Mutating a minibinder against the ribonuclease P protein component

The starting design was a helical minibinder of 94 residues, modelled against the protein component of ribonuclease P. All structures described here, and all gains, losses and ties, were computed rather than measured.

Target sequence: MLKPNVLRRKKDFSAIYNKGKSVGERYVVLFCRKNGLPYNRTAFLASKKVGNAVKRNRARRLMKESYRDLEADVDKGYDFIWIARNTIVNLKCADVKKSMEAASRKSGTLKKGRGQTGDRV

Starting design: MSEIDEFLEKEPPFNTARAGLAVINQIDDDMSPEEKIKKGKEMLKFIAKKAKGNPELKKKALSSFADGIENFFEAQGVPTDEIDKELKKEEKKQ

Backbone model:
């Protein structure tokens, strides 16, 4: 049974890759696009340069776990494709979350006031 | 000028996105897992042949397209073992 908040369809991936924003960070790459839905949809993918199947599965899990922590800070109505880079190997959730938060900030997908001026003023 | 040549002129992560697009265009959601696997293997063989005697292009293209194939298969619940095997086979032909 497929979860509704997971990107799977050819047309959805195509729309994000063709018409979405892309942002590169140290440990991840983000592709994102507004989806017109009241919720976000995600895919967590890994590069072959991350390593073997075990390492790639860990990288995907790590991004999923890190995203759960970040999700409260992210606006709704976006499709996200998260792709692990080879630099993610041997990292922990805190490191990956920081990279994912930076990508979300650059792409403009963070909720207002969360990633802009938290400690300043 | 082939789509592969243009693909490899871009820096990551754009190479990943373009490979993903090319893969998605070749594989339909309603194909059986066996048909998807066959198509994925055919793409890797085509890439290796298209790269001709250019080892650097071949290495980048095979890696990027294998990523695109396996990432899409993971999203669709298709096993990736045969794609890994084909990738290694095509890399050895160097």
């Amino acid at each position: 049974m497929l979860k509704p908040n997971v990107l799977r369809r050819k047309k959805d991936f195509s729309a994000i890759y063709n018409k979405g924003k892309s942002v590169g960070e140290r440990y991840v790459v983000l592709f994102c696009r507004k989806n017109g839905l009241p919720y976000n949809r995600t895919a967590f993918l890994a590069s072959k340069k991350v390593g073997n199947a075990v390492k790639r599965n860990r990288a995907r899990r790590l991004m999923k776990e890190s995203y759960r922590d970040l999700e409260a800070d992210v606006d709704k109505g976006y499709d996200f494709i998260w792709i692990a880079r080879n630099t993610i190997v041997n990292l922990k959730c805190a490191d990956v979350k920081k990279s994912m938060e930076a990508a979300s900030r650059k792409s403009g997908t963070l909720k207002k006031g969360r990633g802009q001026t938290g400690d300043r003023v | 000028m082939s789509e592969i040549d243009e693909f490899l002129e871009k820096e990551p992560p754009f190479n990943t996105a373009r490979a993903g697009l090319a893969v998605i265009n070749q594989i339909d959601d309603d194909m059986s897992p066996e048909e998807k696997i066959k198509k994925g293997k055919e793409m890797l063989k085509f890439i290796a042949k298209k790269a001709k005697g250019n080892p650097e292009l071949k290495k980048k293209a095979l890696s990027s397209f294998a990523d695109g194939i396996e990432n899409f298969f993971e999203a669709q619940g298709v096993p990736t073992d045969e794609i890994d095997k084909e990738l290694k086979k095509e890399e050895k032909k160097q």

The binder sat on the target mainly through helices 2 and 4. From helix 2, A17 lay against target F31, L21 against target S14, Y17 and N18, and I24 against target F13 and Y17. In the following loop, D28 and D29 engaged target K10. From helix 4, F72 and A75 met target F13, and N71 met target L45. The binder's acidic E70, E74 and D84 formed salt bridges to a basic patch made of target K48, R56 and R60.

Each round mutated the best binder so far, called the baseline. Mutations were carried forward only when the variant ranked above it.

1. E74Q changed a helix 4 glutamate that formed a salt bridge with target R60. Swapped into the baseline, it left predicted binding about the same and was not kept. Q74 hydrogen-bonded to R60 and rested against it, and binder L87 gained contact with target K48. The neutral amide apparently made up for the lost charge pair.

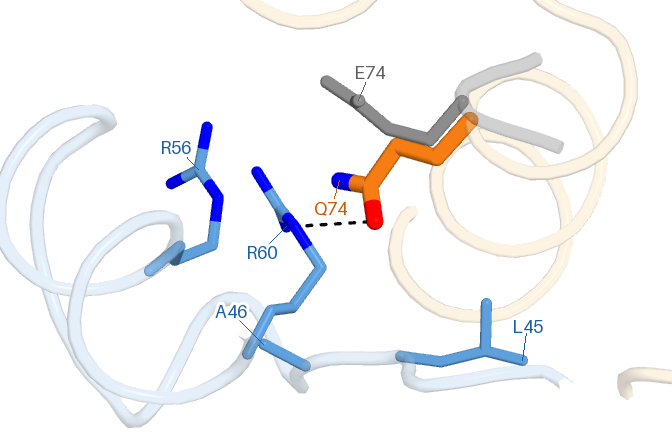
E74Q is shown near target L45, A46, R56 and R60, with the old side chain gray, the new one orange and target residues blue. Only one of the repeated predictions is pictured each time, with dashes for its possible hydrogen bonds; the text follows the consensus of the predictions, so the two can differ.

2. F72L replaced a helix 4 phenylalanine that lay against target K10 and F13. By the model's reckoning, the variant was a weaker binder than the baseline. It could not be placed reliably, so its contacts were unknown. Leucine is hydrophobic too, but probably could not reproduce the broad, flat surface that a ring offers to an aromatic neighbour and a lysine's carbon chain.

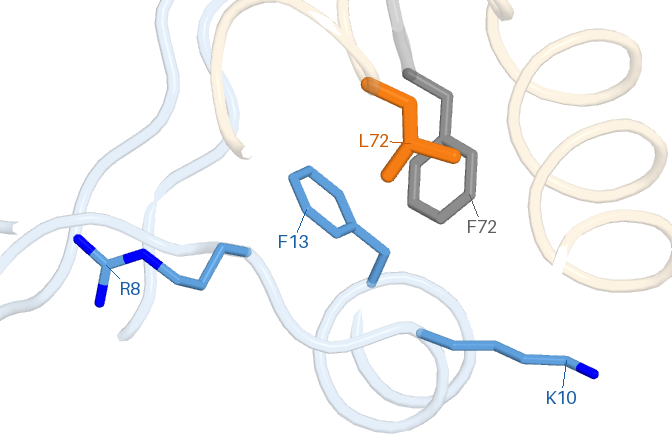
F72L is shown beside target R8, K10 and F13.

3. A17F, N25Y and D29W put three aromatic residues into helix 2 and the next loop. A17 had touched target F31, N25 had grazed target K10, and D29 had lain against target R9 and K10, hydrogen-bonding to the K10 backbone. Against the baseline, the set was predicted to make a poorer binder. No dependable pose emerged. Crowding or loss of the D29 hydrogen bond could have been responsible, but the three mutations could not be judged separately.

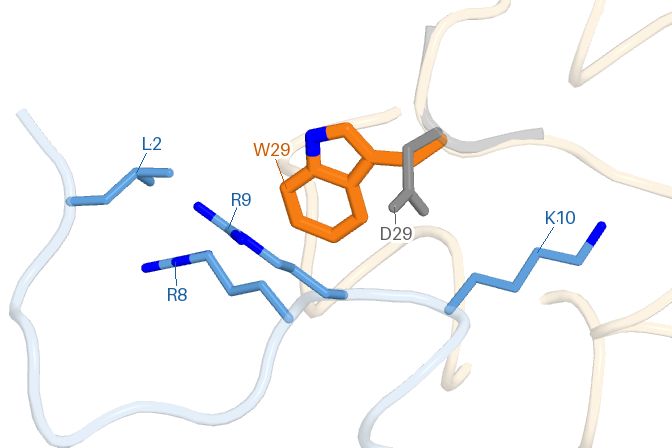
D29W is shown near target L2, R8, R9 and K10, with the variant overlaid on the earlier design's pose.

4. L21Y altered the helix 2 leucine nestled against target S14, Y17 and N18. In predicted binding, this variant underperformed the baseline. Its position on the target was uncertain. The longer, more rigid tyrosine may not have fitted a space between helices that accommodated leucine.

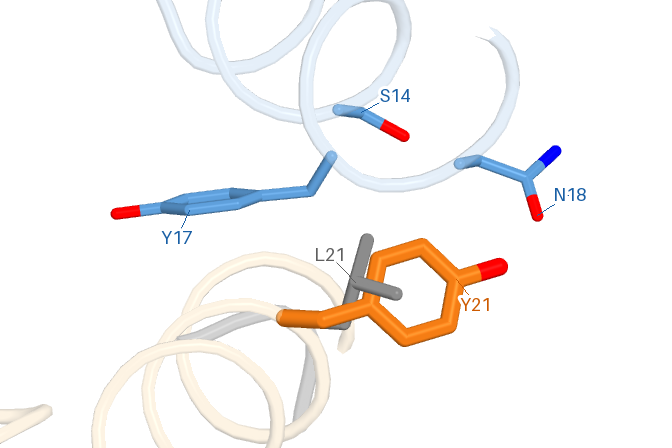
L21Y is shown with target S14, Y17 and N18.

5. A17V, I24E and E70L came together. A17 had contacted target F31, I24 had covered target F13 and Y17 with a backbone hydrogen bond to K10, and E70 in helix 4 had paired with target K48 and R56. Introduced into the baseline, the mutations impaired computed binding, and the model settled on no trustworthy arrangement. Placing a charge against aromatic rings and removing salt bridges were both plausible costs, though this round isolated neither.

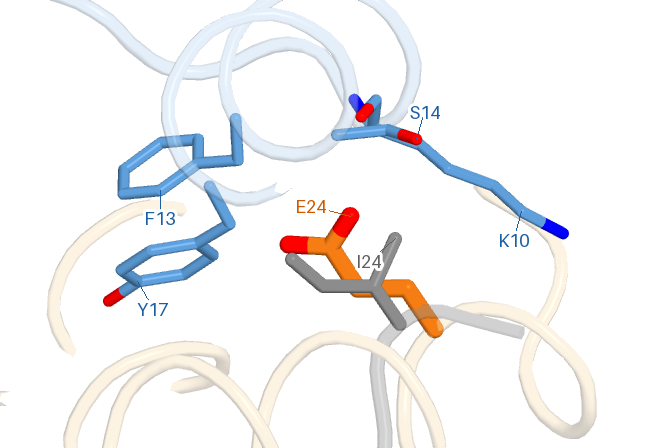
I24E is shown near target K10, F13, S14 and Y17, with the variant overlaid on the earlier design's pose.

6. F72M put a flexible methionine in place of the ring that met target K10 and F13. The model judged the variant a weaker binder than the baseline and gave it no reliable placement. Since leucine had also fallen short, the position seemed to need the shape or aromatic character of phenylalanine as well as its hydrophobicity.

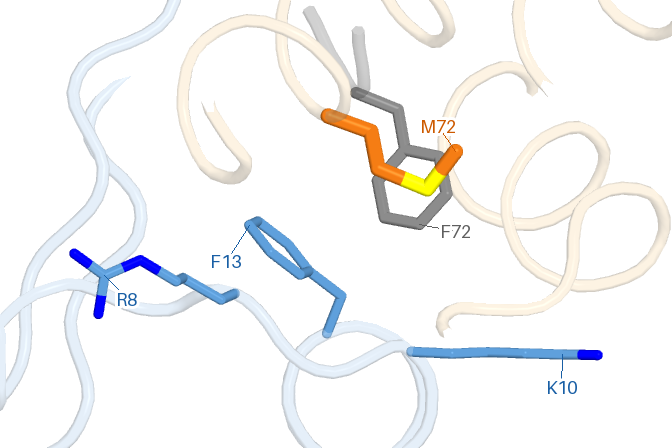
F72M is shown beside target R8, K10 and F13.

7. I24V removed one carbon from the helix 2 residue lying on target F13 and Y17. Against the baseline, it was predicted to make a better binder, and it was carried forward. V24 touched target F13 and S14, while the backbone hydrogen bond to target K10 now came from binder N25. Binder Q76 gained a hydrogen bond to the target R8 backbone, and binder L87 reached target K48. The smaller nonpolar side chain may have let neighbouring parts of the binder settle closer.

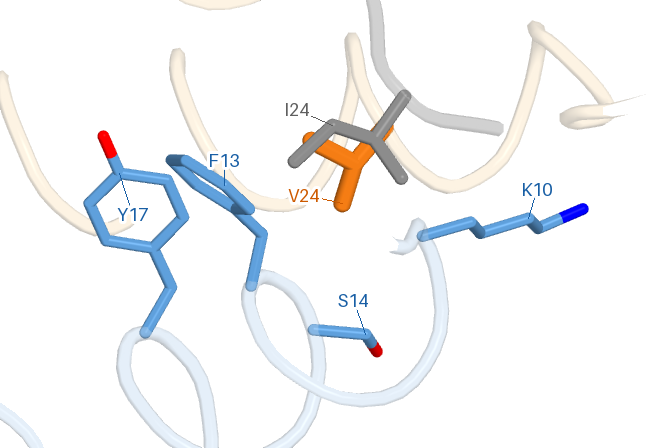
I24V is shown with target K10, F13, S14 and Y17.

8. I27F and D29G changed the loop, and S63D changed helix 4. I27 and S63 had only brushed target K10 and K49, respectively, whereas D29 had held target R9 and K10. The set fell far below the baseline in predicted binding, with no credible pose to inspect. Glycine removed the D29 side chain and may have loosened the loop, although the other two mutations could also have contributed.

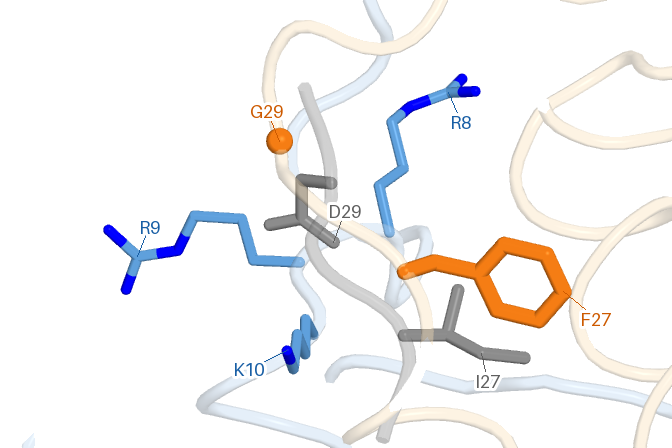
D29G and I27F are shown near target R8, R9 and K10.

9. V24E placed a carboxylate where valine touched target F13 and S14. Swapped into the baseline, it severely impaired predicted binding, and the complex could not be modelled with confidence. Although the target site was rich in positive charge, this position faced an aromatic patch. Glutamate probably had to shed water there without adequate compensation, which also fitted the result of round 5.

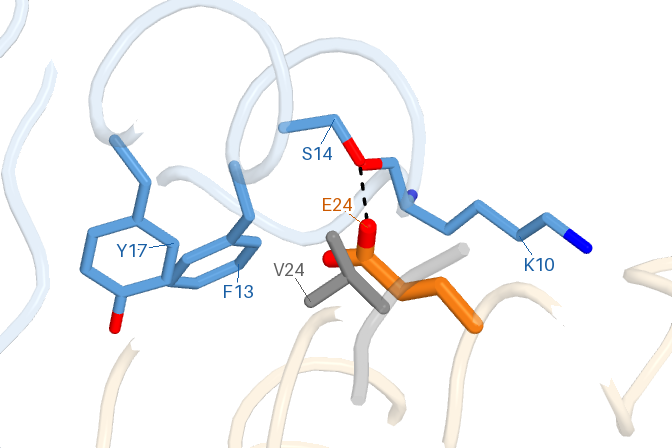
V24E is shown with target K10, F13, S14 and Y17.

10. F14D replaced a helix 2 phenylalanine that had no consistent contact with the target. By the model's reckoning, the variant bound about as well as the baseline, and it was not kept. D14 only skimmed target S22. Even this drastic chemical change mattered little, presumably because it lay at the margin of the interface.

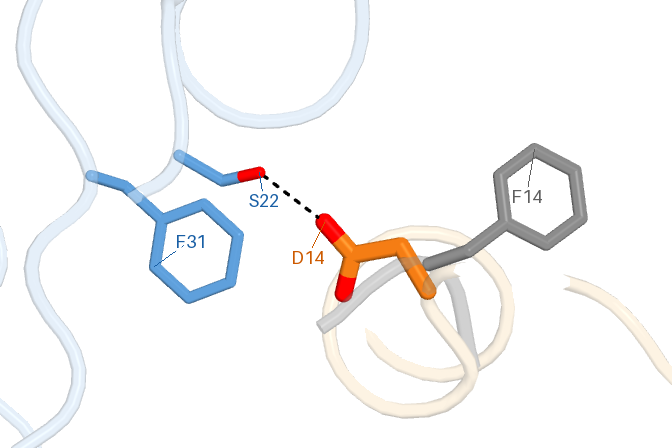
F14D is shown near target S22 and F31.

11. T16M and G20A in helix 2 were combined with F73L in helix 4. T16 had rested on target F31, G20 had scarcely reached target Y17, and F73 had made no lasting target contact. Against the baseline, the trio was predicted to make a better binder, and all three were kept. M16 spread over target V29, F31 and I83, and A20 pressed against Y17, while binder E74 lost its packing against target R60. Fuller coverage of the nonpolar surface was a likely reason, and alanine also favors a helix more than glycine does, but no single mutation could be credited.

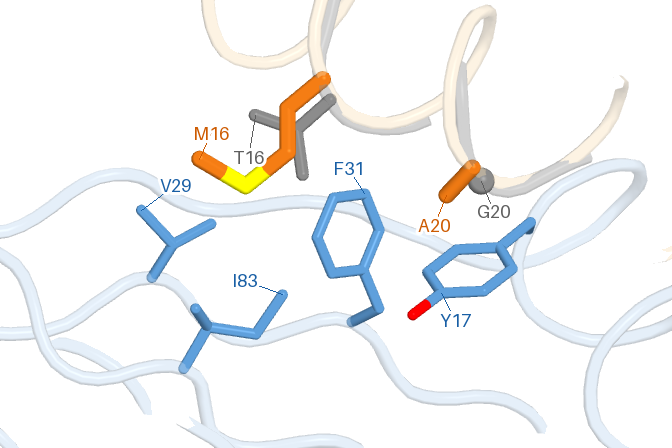
T16M and G20A are shown with target Y17, V29, F31 and I83.

12. L21S, D29L and N71W altered three interface residues. L21 had met target S14, Y17 and N18, D29 had engaged target R9 and K10, and N71 had touched target L45 while hydrogen-bonding to the A46 backbone. In computed binding, the set trailed the baseline by a wide margin, and its pose was unresolved. Lost packing at 21, a lost hydrogen bond at 29 and excess bulk at 71 were all possible causes.

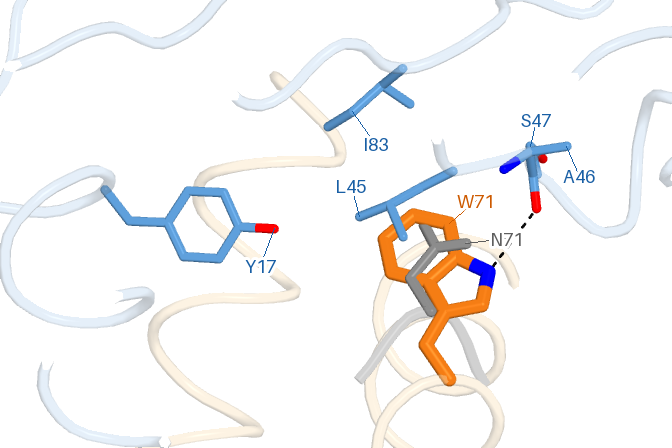
N71W is shown near target Y17, L45, A46, S47 and I83.

13. I27Q, F72W and E74K were made together. I27 had lightly touched target K10, F72 had leaned on target K10 and F13, and E74 had paired with target R60. Added to the baseline, they sharply reduced predicted binding and left no convincing placement. Lysine would have put like charges together at R60, and tryptophan may have been too large for the phenylalanine site, but neither was tested alone.

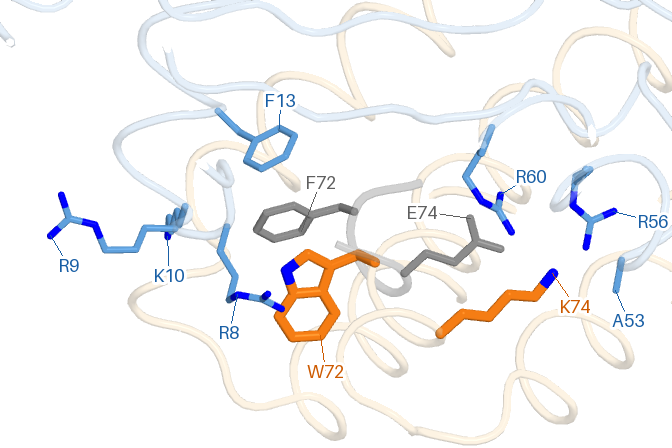
F72W and E74K are shown near target K10, F13, R56 and R60, with the variant overlaid on the earlier design's pose.

14. E74Q again replaced the glutamate paired with target R60, now in a baseline carrying I24V, T16M, G20A and F73L. The model rated the variant a stronger binder, and it became the baseline. Q74 lay against target L45 and R60 and hydrogen-bonded to the target A46 backbone, a bond that binder N71 gave up. Binder P13 gained contact with target V23 and binder D67 a salt bridge to target K49, while hydrogen bonds from D67 to target K48 and from A75 to target R8 disappeared. Unlike a carboxylate, an amide can donate a hydrogen bond, which may have supported this rearrangement. The tie in round 1 suggested that the benefit depended on the intervening mutations.

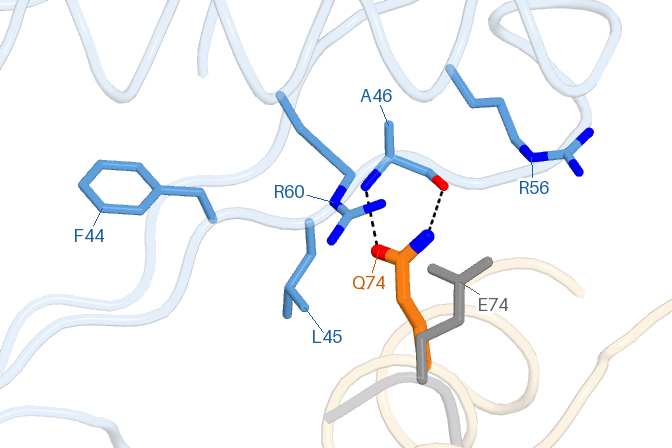
E74Q is shown with target F44, L45, A46, R56 and R60.

15. V24Q, A75E and D81R affected helices 2, 4 and 5. By then V24 touched target K10, F13, S14 and Y17, A75 sat on target F13, and D81 formed a salt bridge with target K48. Against the baseline, the set was predicted to make a far poorer binder, with no secure pose. Polar groups beside F13 and a reversed charge facing K48 could each have been costly, and their shares were unknown.

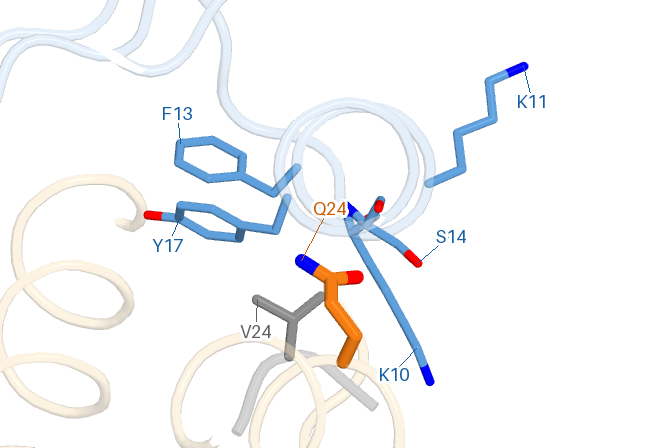
V24Q is shown near target K10, F13, S14 and Y17, with the variant overlaid on the earlier design's pose.

16. N71F replaced the helix 4 asparagine that touched target L45 and now hydrogen-bonded to the target S47 backbone. The variant roughly matched the baseline in predicted binding and was not kept. F71 contacted target L45, A46, S47 and I83. Nearby, binder E70 traded its contacts with target K48 for a salt bridge to target R56, and binder T80 also hydrogen-bonded to R56. The wider nonpolar contact seemed to balance the polar contacts that were lost.

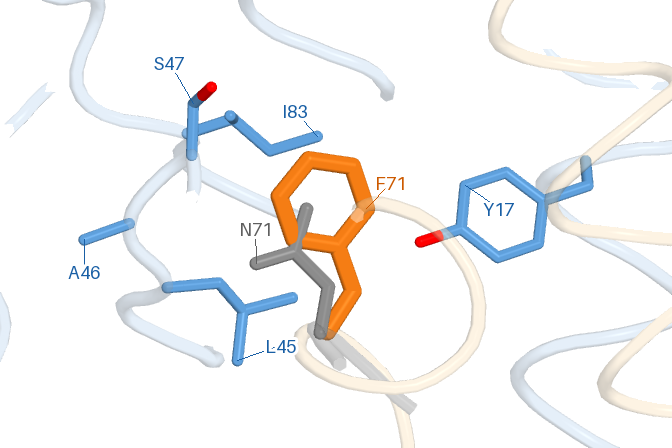
N71F is shown with target Y17, L45, A46, S47 and I83.

17. A75W put tryptophan in place of the helix 4 alanine resting on target F13. Swapped into the baseline, it greatly impaired predicted binding. W75 nevertheless touched target L7, R8, D12, F13, I16, A43 and I81 and hydrogen-bonded to the target backbone at R8 and R9. Helix 2 gained some contacts but lost those from P13, M16 and V24 to target V23, V29 and S14, respectively. The contacts alone did not explain so large a drop, though the bulky ring may have strained the fit.

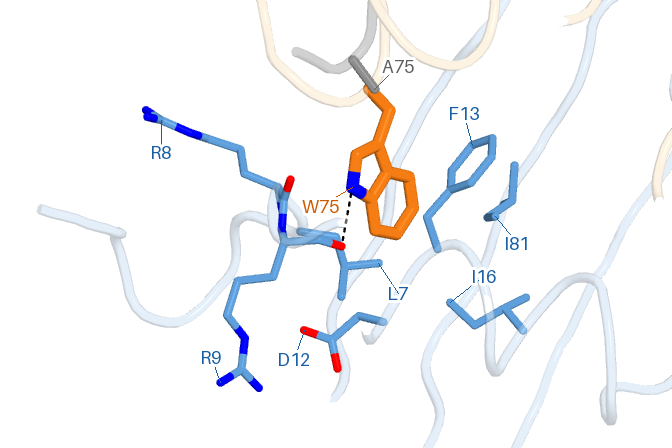
A75W is shown among target L7, R8, R9, D12, F13, I16 and I81.

The best design was the variant from round 14, carrying T16M, G20A, I24V, F73L and E74Q. It ranked far above the start, and its interface was predicted with confidence.

Final design: MSEIDEFLEKEPPFNMARAALAVVNQIDDDMSPEEKIKKGKEMLKFIAKKAKGNPELKKKALSSFADGIENFLQAQGVPTDEIDKELKKEEKKQ

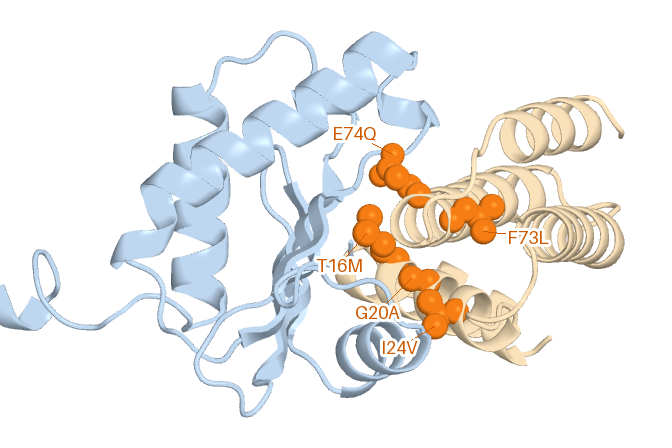
The final complex is shown with the target pale blue, the binder pale orange and side chains that differ from the start as orange spheres.

The predictions favored a binder that covered the target's aromatic residues with closely fitted nonpolar side chains. On helix 2, that meant valine at 24 and leucine at 21 against the target helix bearing F13 and Y17. Methionine at 16 and alanine at 20, favored as a set with F73L, added contact with target V29, F31 and Y17. On helix 4, target F13 was best served by phenylalanine at 72 and a small alanine at 75.

Around this core, the favored design kept D28 and D29 beside target K10, and D67, D81 and D84 beside target K48 and K49. Glutamine suited binder position 74 once the other mutations were present, position 71 accepted asparagine or phenylalanine, and position 14 tolerated aspartate. The predictions argued against a negative charge at 24, tyrosine at 21, leucine or methionine at 72 and tryptophan at 75. Replacing D29 or reversing the binder's acidic charges also looked unfavorable, although these were tried only in combinations.